An arginine projecting from a helix, flanked by an aspartate and a histidine, marked the site at which an antibody Fv met the probable transcription termination protein NusA of Halococcus morrhuae. All structures and outcomes described here were computed, and none was measured experimentally.

Target sequence: MRVTLSDTALRHIALFEDVTGASAVDCLVDDDRVCFLVATGEMSDAIGPDGTTVEQVEERLDKRVSLVENADTAELFVANALAPAVVHNVTISENASTVAYAEVDRADTGVAIGRDGETIETARRLAERQFDIDDIELA

Starting design: VH: EVQLVQSGAEVKKPGSSVKVSCKASGYTFSRYNIGWVRQAPGQGLEWMGLIIPSLGRTHYAQKFQGRVTITADESTTTAYMELSGLTSDDTAVYYCAREYWGSGFDYWGQGTTVTVSS VL: EIVLTQSPDFQSVTPKEKVTITCRASQRIQSYLHWYQQKPDQPPKLLIMYADQSISGVPSRFSGSGSGTDFTLTINGLEAEDAGTYYCQQSYETPDTFGPGTKVDIK

The predicted pose of the binder on its target:
């Protein structure tokens, strides 16, 4: 296991896998929301027809659920974490700190930030945990 | 077929220790956690602790912290629970049970009766 | 530590009647609540997991409901073999805890 998971995160992952049949490799747990980092290629299983499978997970956890698809490279990972925003390019700068610069379509800047900044903040937390990226900047 | 087979009944004196074994078979041992639950005569179920073989991590109920040690041996697919400083209040049936990360205990051992008497 | 209470402590029920057992948690535990049946001199048997999810091999007359703090086990049409003690158990946080049990007898 690449990152340290709390007992709560592991219990949520087990419930997610039971309901969806998909695998999660990470889980961020907050008071009113949960984010699962879904194994590559398993997003459709996790979402289900018209989103009904992920809605079942939301009902059982009594929290909003978001899903991010895992990726093997930092650039693709950051793009996936900002989905459904259109990301044209991601550049990783490794100077004093490691920063991902995501070139997001102008029409999708709000989508990439998300409600109350939740999407960009979730993306930052996952990128730090999985790739040691210190920040994500929208370009 | 999933099975958990426990060691036999024991009679112990106050102040001594008991170590109960739980041999697991029929599944991949490291994928599941093993919990220990006891039941005093005529009483309810009492969770004692849990071992997570994949992480080498244990959790104990506060009541037993300092007296209980739960271990597992991957090569023999066997979990152990050792309880020290026994008193008559420790007379109970001790169960091991399997869980998958909070999904409930789906398979149980047959139970091991431990009697503590002077 | 999360305290679970059950109600009633004891029920004597006519066959084919409905049995309802409640479990209350001292704090919200989402759906991390499981139900067990225990017959004399036997280990417990898992009946329902995650509040309402059926277990293969368990008769359909057993069902669960609830979330958060209030949970219910229902036996719709009690059979003679259902006599025993029923426990709820939370797995929301360690230490896991069990309810005190509800004994069900056949009238």
């Amino acid at each position: 296991m690449r990152v340290t998971l709390s007992d709560t995160a592991l219990r949520h992952i087990a419930l997610f896998e039971d309901v969806t049949g998909a695998s999660a490799v990470d889980c961020l747990v907050d008071d009113d929301r949960v984010c699962f980092l879904v194994a590559t290629g398993e997003m459709s299983d996790a979402i289900g027809p018209d989103g009904t499978t992920v809605e079942q997970v939301e009902e059982r956890l009594d929290k909003r659920v978001s899903l991010v698809e895992n990726a093997d490279t930092a650039e693709l990972f950051v793009a996936n974490a900002l989905a459904p925003a259109v990301v044209h390019n991601v550049t990783i700068s490794e100077n004093a700190s490691t920063v991902a610069y995501a070139e997001v379509d102008r029409a999708d800047t709000g989508v990439a930030i998300g409600r109350d900044g939740e999407t960009i903040e979730t993306a930052r937390r996952l990128a730090e945990r999985q790739f040691d990226i210190d920040d994500i900047e929208l370009a | 077929e999933v099975q958990l087979v426990q060691s036999g009944a024991e009679v112990k004196k106050p102040g001594s220790s008991v170590k109960v074994s739980c041999k697991a078979s029929g599944y991949t041992f490291s994928r599941y956690n093993i919990g220990w639950v006891r039941q005093a005569p005529g009483q309810g179920l009492e969770w004692m602790g849990l071992i997570i073989p994949s992480l080498g991590r244990t959790h104990y109920a506060q009541k037993f912290q300092g007296r209980v040690t739960i271990t597992a041996d991957e090569s023999t697919t066997t979990a152990y629970m050792e309880l020290s400083g026994l008193t008559s209040d420790d007379t109970a049936v001790y169960y091991c049970a399997r869980e998958y990360w909070g999904s409930g205990f789906d398979y149980w051992g047959q139970g091991t009766t431990v009697t503590v008497s002077s | 530590e999360i305290v679970l209470t059950q109600s009633p402590d004891f029920q004597s029920v006519t066959p084919k009647e409905k049995v309802t057992i409640t479990c209350r948690a001292s704090q919200r535990i989402q759906s991390y609540l499981h139900w067990y049946q225990q017959k004399p001199d036997q280990p417990p048997k898992l009946l329902i997991m995650y509040a309402d999810q059926s277990i293969s091999g368990v008769p359909s007359r057993f069902s669960g409901s609830g979330s958060g703090t209030d949970f219910t086990l229902t036996i719709n049409g009690l059979e003679a073999e259902d006599a025993g003690t029923y426990y709820c158990q939370q797995s929301y946080e360690t230490p896991d805890t069990f309810g005190p049990g509800t004994k069900v007898d056949i009238k």

Residues are numbered sequentially along each chain, not by an antibody convention. In the starting model that arginine, target Arg11, formed a salt bridge with light-chain Asp96. Heavy-chain loops reached target Asp7, Leu10 and Ala14, while CDR-L1 lay along target Arg60 to Asp62. Each step made one substitution in the incumbent, the best design up to that point.

In step 1, light-chain Y50W in CDR-L2 left the modelled interface about as good as before. The tyrosine had rested against target Leu15 and Asp18. The larger tryptophan also reached Ala14 and hydrogen-bonded to Asp18 and, through its backbone, Arg60. Light-chain Ser31 and Tyr32 lost hydrogen bonds to the target backbone, which may have cancelled the gain. Tyrosine was retained.

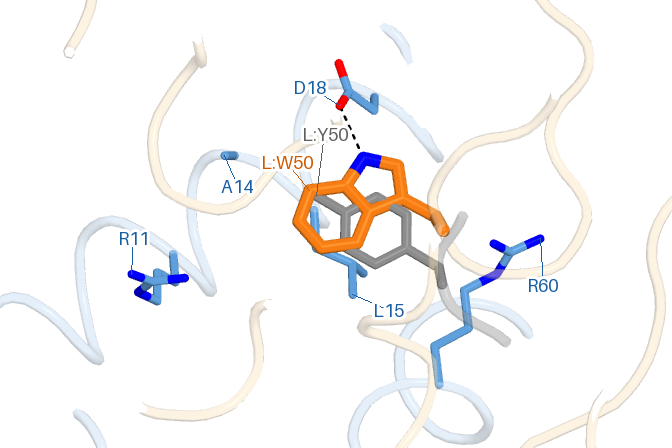
Light-chain Y50W near target Ala14, Leu15, Asp18 and Arg60, with the old side chain gray, the new one orange and target residues blue. Each close-up shows one of several predicted models, with close polar atoms joined by dashes; the discussion ignores those that don't recur across predictions.

Step 2, light-chain Q30N in CDR-L1, gave a comparable predicted binder and was not kept. Glutamine had lain against target Leu61 and hydrogen-bonded to its backbone. The shorter asparagine could not be placed reliably, so the even result suggested that the glutamine's contacts brought little net benefit.

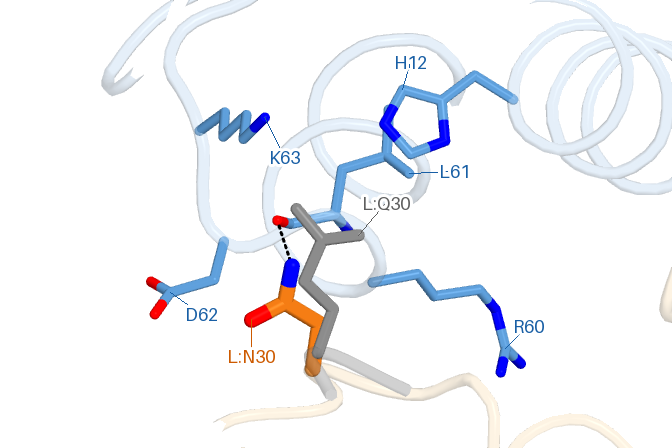
Light-chain Q30N beside target His12 and Arg60 to Lys63.

With light-chain Q30G in step 3, the modelled interface improved greatly, and the variant became the incumbent. Glycine gave up the glutamine's contacts and only grazed target Arg60, Leu61 and Asp62, while light-chain Ser31 lost a hydrogen bond to the Arg60 backbone. These losses did not explain the result. Possibly glycine allowed a backbone conformation or a close approach that neither amide residue permitted.

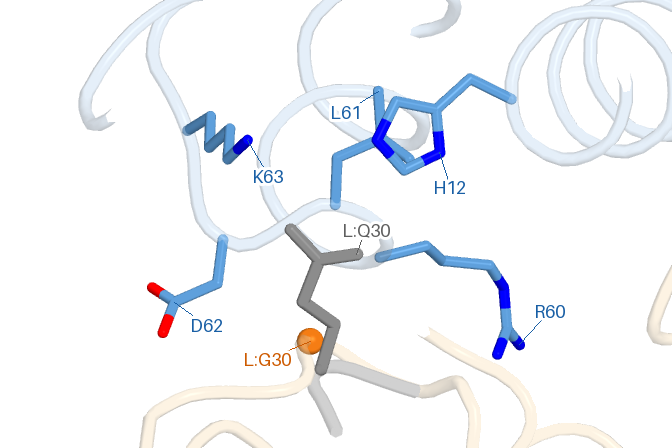
Light-chain Q30G with target Arg60, Leu61 and Asp62.

Heavy-chain L50W in CDR-H2, step 4, made no appreciable difference to the prediction. Leucine had scarcely reached target Arg11, whereas tryptophan pressed against both Asp7 and Arg11. That arginine also gained a salt bridge with heavy-chain Glu99 and contact with heavy-chain Trp101, and light-chain Arg28 bonded to the target Asp62 backbone. The added contacts brought no evident advantage, and leucine stayed.

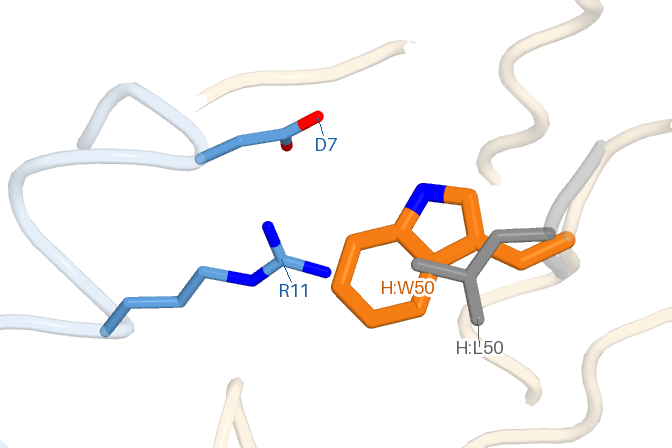
Heavy-chain L50W next to target Asp7 and Arg11.

Step 5 introduced light-chain S31V, and the predicted binder was neither better nor poorer. Like serine, valine lay against target Arg60 and shared a main-chain hydrogen bond with it, an interaction that needs no particular side chain. Polar contacts appeared elsewhere, including the bridge from heavy-chain Glu99 to target Arg11, but light-chain Tyr50 left target Leu15. The incumbent stood.

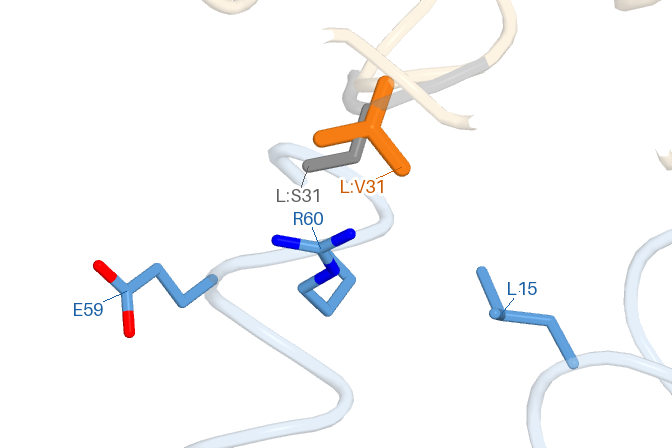
Light-chain S31V with target Leu15, Glu59 and Arg60.

In step 6, heavy-chain L50F produced a better predicted binder and was carried forward. Where leucine had made almost no contact, phenylalanine rested on target Asp7, taking over that packing from heavy-chain His59. Heavy-chain Glu99 paired with target Arg11, and light-chain Arg28 and Ser31 gained hydrogen bonds to the backbones of target Asp62 and Arg60, respectively. Tryptophan had brought some of the same gains without benefit, so the smaller ring may simply have fitted the space better.

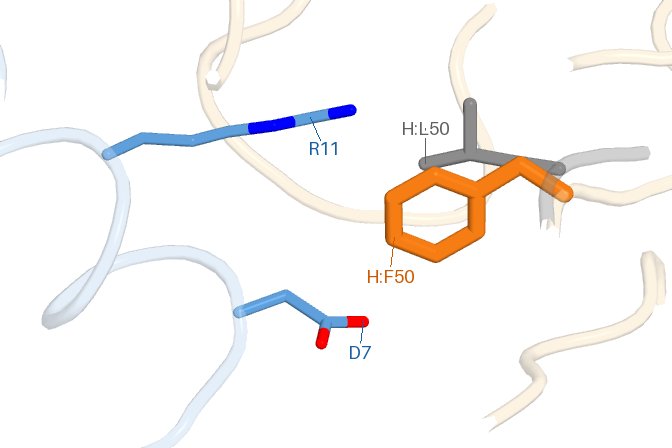
Heavy-chain L50F beside target Asp7 and Arg11.

After heavy-chain W101Y in step 7, the modelled interface deteriorated sharply. This CDR-H3 tryptophan had covered target Leu10 and Ala14, a nonpolar patch spanning one helical turn, but tyrosine found no well-defined position. Its smaller, hydroxyl-bearing ring probably could not replace the broad indole surface. Tryptophan was kept.

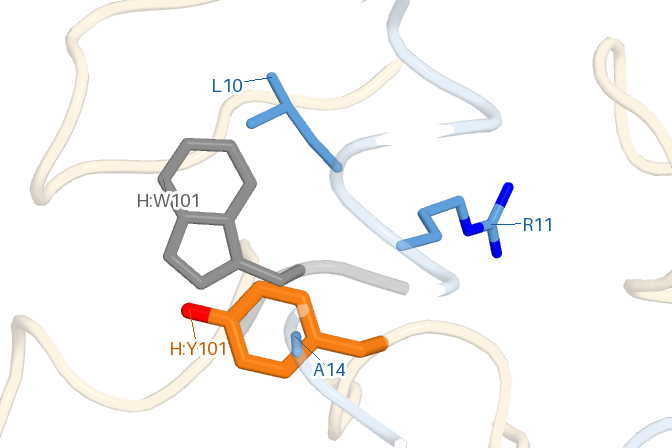
Heavy-chain W101Y with target Leu10, Arg11 and Ala14.

Light-chain Y92S in CDR-L3, step 8, came out level with the incumbent and was set aside. The tyrosine had contacted target Thr8, His12 and Lys63 and hydrogen-bonded to the lysine. Serine preserved only the bond from its own backbone to Thr8, implying that the ring contributed less than its contacts suggested.

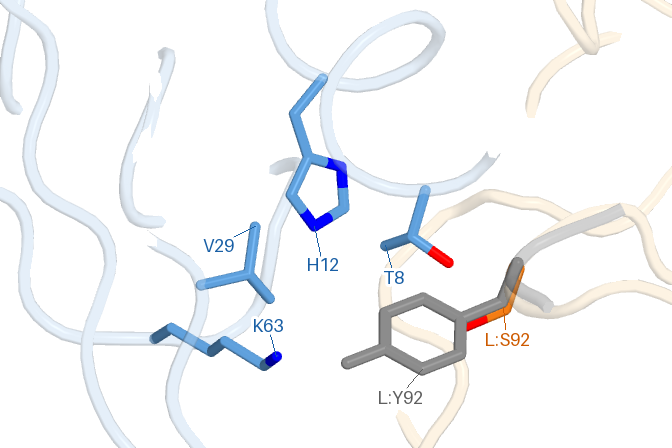
Light-chain Y92S among target Thr8, His12, Val29 and Lys63.

Step 9, light-chain T94I in the same loop, yielded a poorer predicted binder. Threonine had both touched and hydrogen-bonded to target Asp7. Isoleucine touched Asp7 and Arg11 but had no hydroxyl to offer the carboxylate, a likely cause of the decline. Heavy-chain Phe50 also lost contact with Asp7, and light-chain Arg28 and Ser31 lost bonds to the target backbone. Threonine remained.

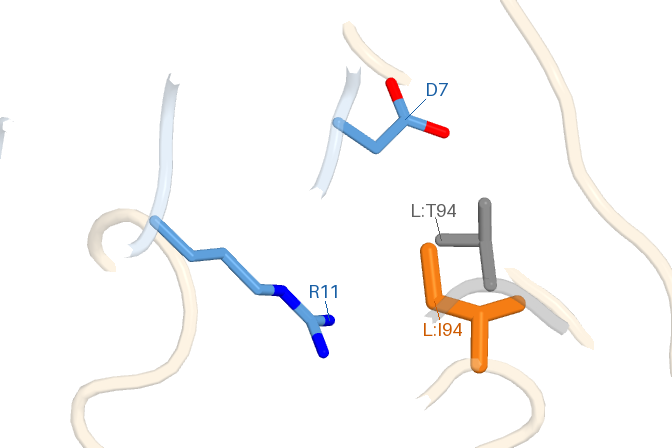
Light-chain T94I near target Asp7 and Arg11.

With light-chain M49K in step 10, the modelled interface deteriorated, and the substitution was dropped. Neither methionine nor lysine at this framework position made lasting contact with the target, so the effect was presumably indirect. Light-chain Arg28 lost its salt bridge and hydrogen bond with target Asp62, and heavy-chain Phe50 parted from target Asp7.

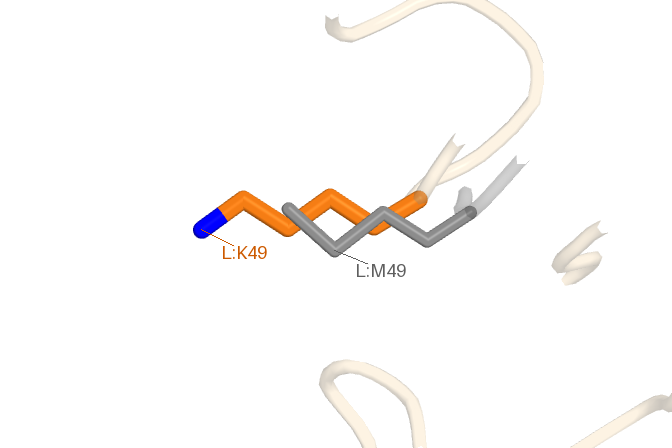
Light-chain M49K, with no target residue near enough to be drawn.

Light-chain M49D, in step 11, gave a slightly better predicted binder, which became the incumbent. Aspartate likewise had no persistent target contact, and no change elsewhere accounted for the gain. The opposite responses to lysine and aspartate were consistent with a local preference for negative charge, acting at a distance or through neighbouring loops.

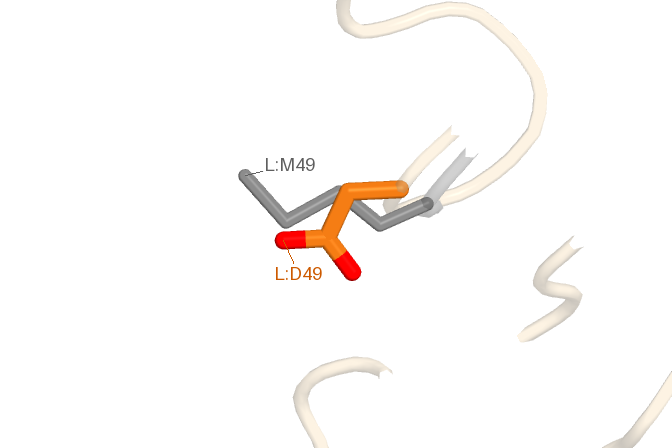
Light-chain M49D, with no target residue within drawing range.

In step 12, heavy-chain H59R in CDR-H2 left the prediction essentially unchanged. Arginine replaced the histidine's hydrogen bond to target Asp7 with a salt bridge and packing, while heavy-chain Phe50 lost its contact there. Because heavy-chain Arg57 already paired with Asp7, a second positive charge may have added little. Histidine stayed.

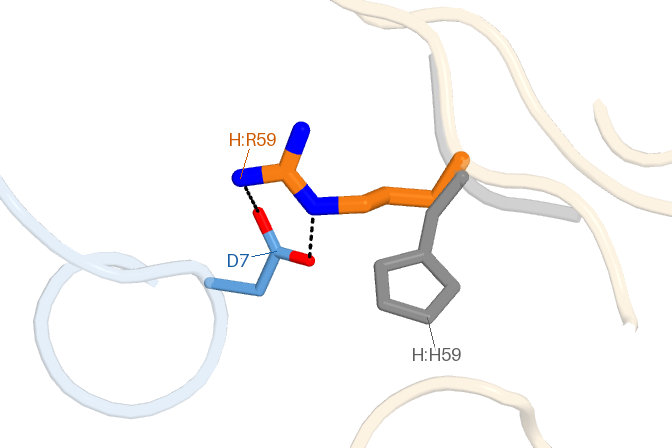
Heavy-chain H59R beside target Asp7.

Step 13, light-chain Y50F, resulted in an equivalent predicted binder and was not adopted. In the incumbent, tyrosine lay against target Leu15 and bonded through its backbone to Arg60, whereas phenylalanine only brushed them. A new hydrogen bond from light-chain Ser31 to target Arg60 may have compensated.

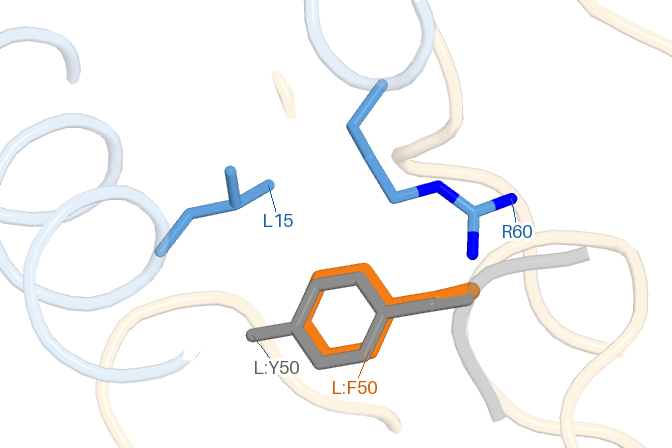
Light-chain Y50F with target Leu15 and Arg60.

Light-chain D96Y in CDR-L3, step 14, made a far poorer predicted binder and was rejected. Tyrosine lay against target Arg11 in place of the aspartate's salt bridge, and the bridge from heavy-chain Glu99 disappeared as well. The arginine was thus enclosed by aromatic rings without either countercharge, a loss that packing apparently could not offset.

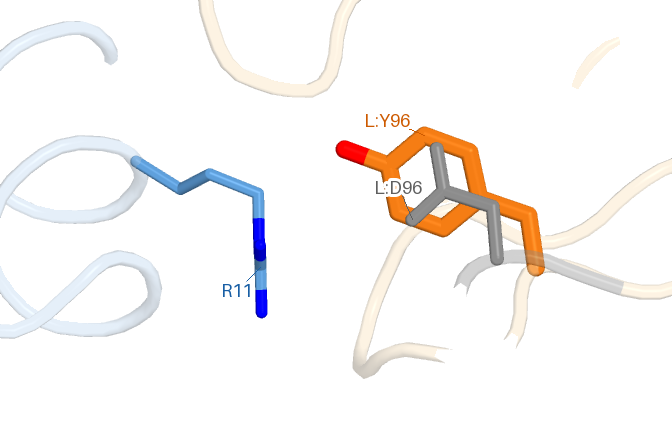
Light-chain D96Y next to target Arg11.

The best design combined heavy-chain L50F with light-chain Q30G/M49D. It was a far better predicted binder than the start, and its interface was modelled with confidence.

Final design: VH: EVQLVQSGAEVKKPGSSVKVSCKASGYTFSRYNIGWVRQAPGQGLEWMGFIIPSLGRTHYAQKFQGRVTITADESTTTAYMELSGLTSDDTAVYYCAREYWGSGFDYWGQGTTVTVSS VL: EIVLTQSPDFQSVTPKEKVTITCRASQRIGSYLHWYQQKPDQPPKLLIDYADQSISGVPSRFSGSGSGTDFTLTINGLEAEDAGTYYCQQSYETPDTFGPGTKVDIK

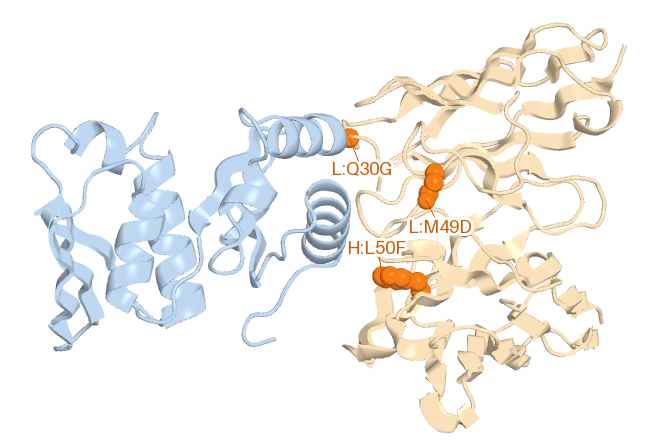
The whole final complex, with the target pale blue, the binder pale orange and the side chains that differ from the start as orange spheres.

Overall, the predictions favored a binder that met target Arg11 with carboxylates, from light-chain Asp96 and heavy-chain Glu99, and covered target Leu10 and Ala14 with heavy-chain Trp101. Around target Asp7 they favored a hydroxyl at light-chain position 94 and a medium-sized aromatic ring at heavy-chain position 50, alongside heavy-chain Arg57 and His59. Light-chain Tyr32, never varied, lay against target Arg11, His12, Leu15 and Leu61, while light-chain Asp52 and Arg28 paired with target Arg60 and Asp62. In the light chain, glycine was strongly preferred at position 30 and aspartate slightly at 49, whereas positions 31, 50 and 92 tolerated the alternatives tried. The changes predicted to be worth avoiding were tyrosine in place of light-chain Asp96 or heavy-chain Trp101, a nonpolar replacement for light-chain Thr94, and lysine at light-chain position 49.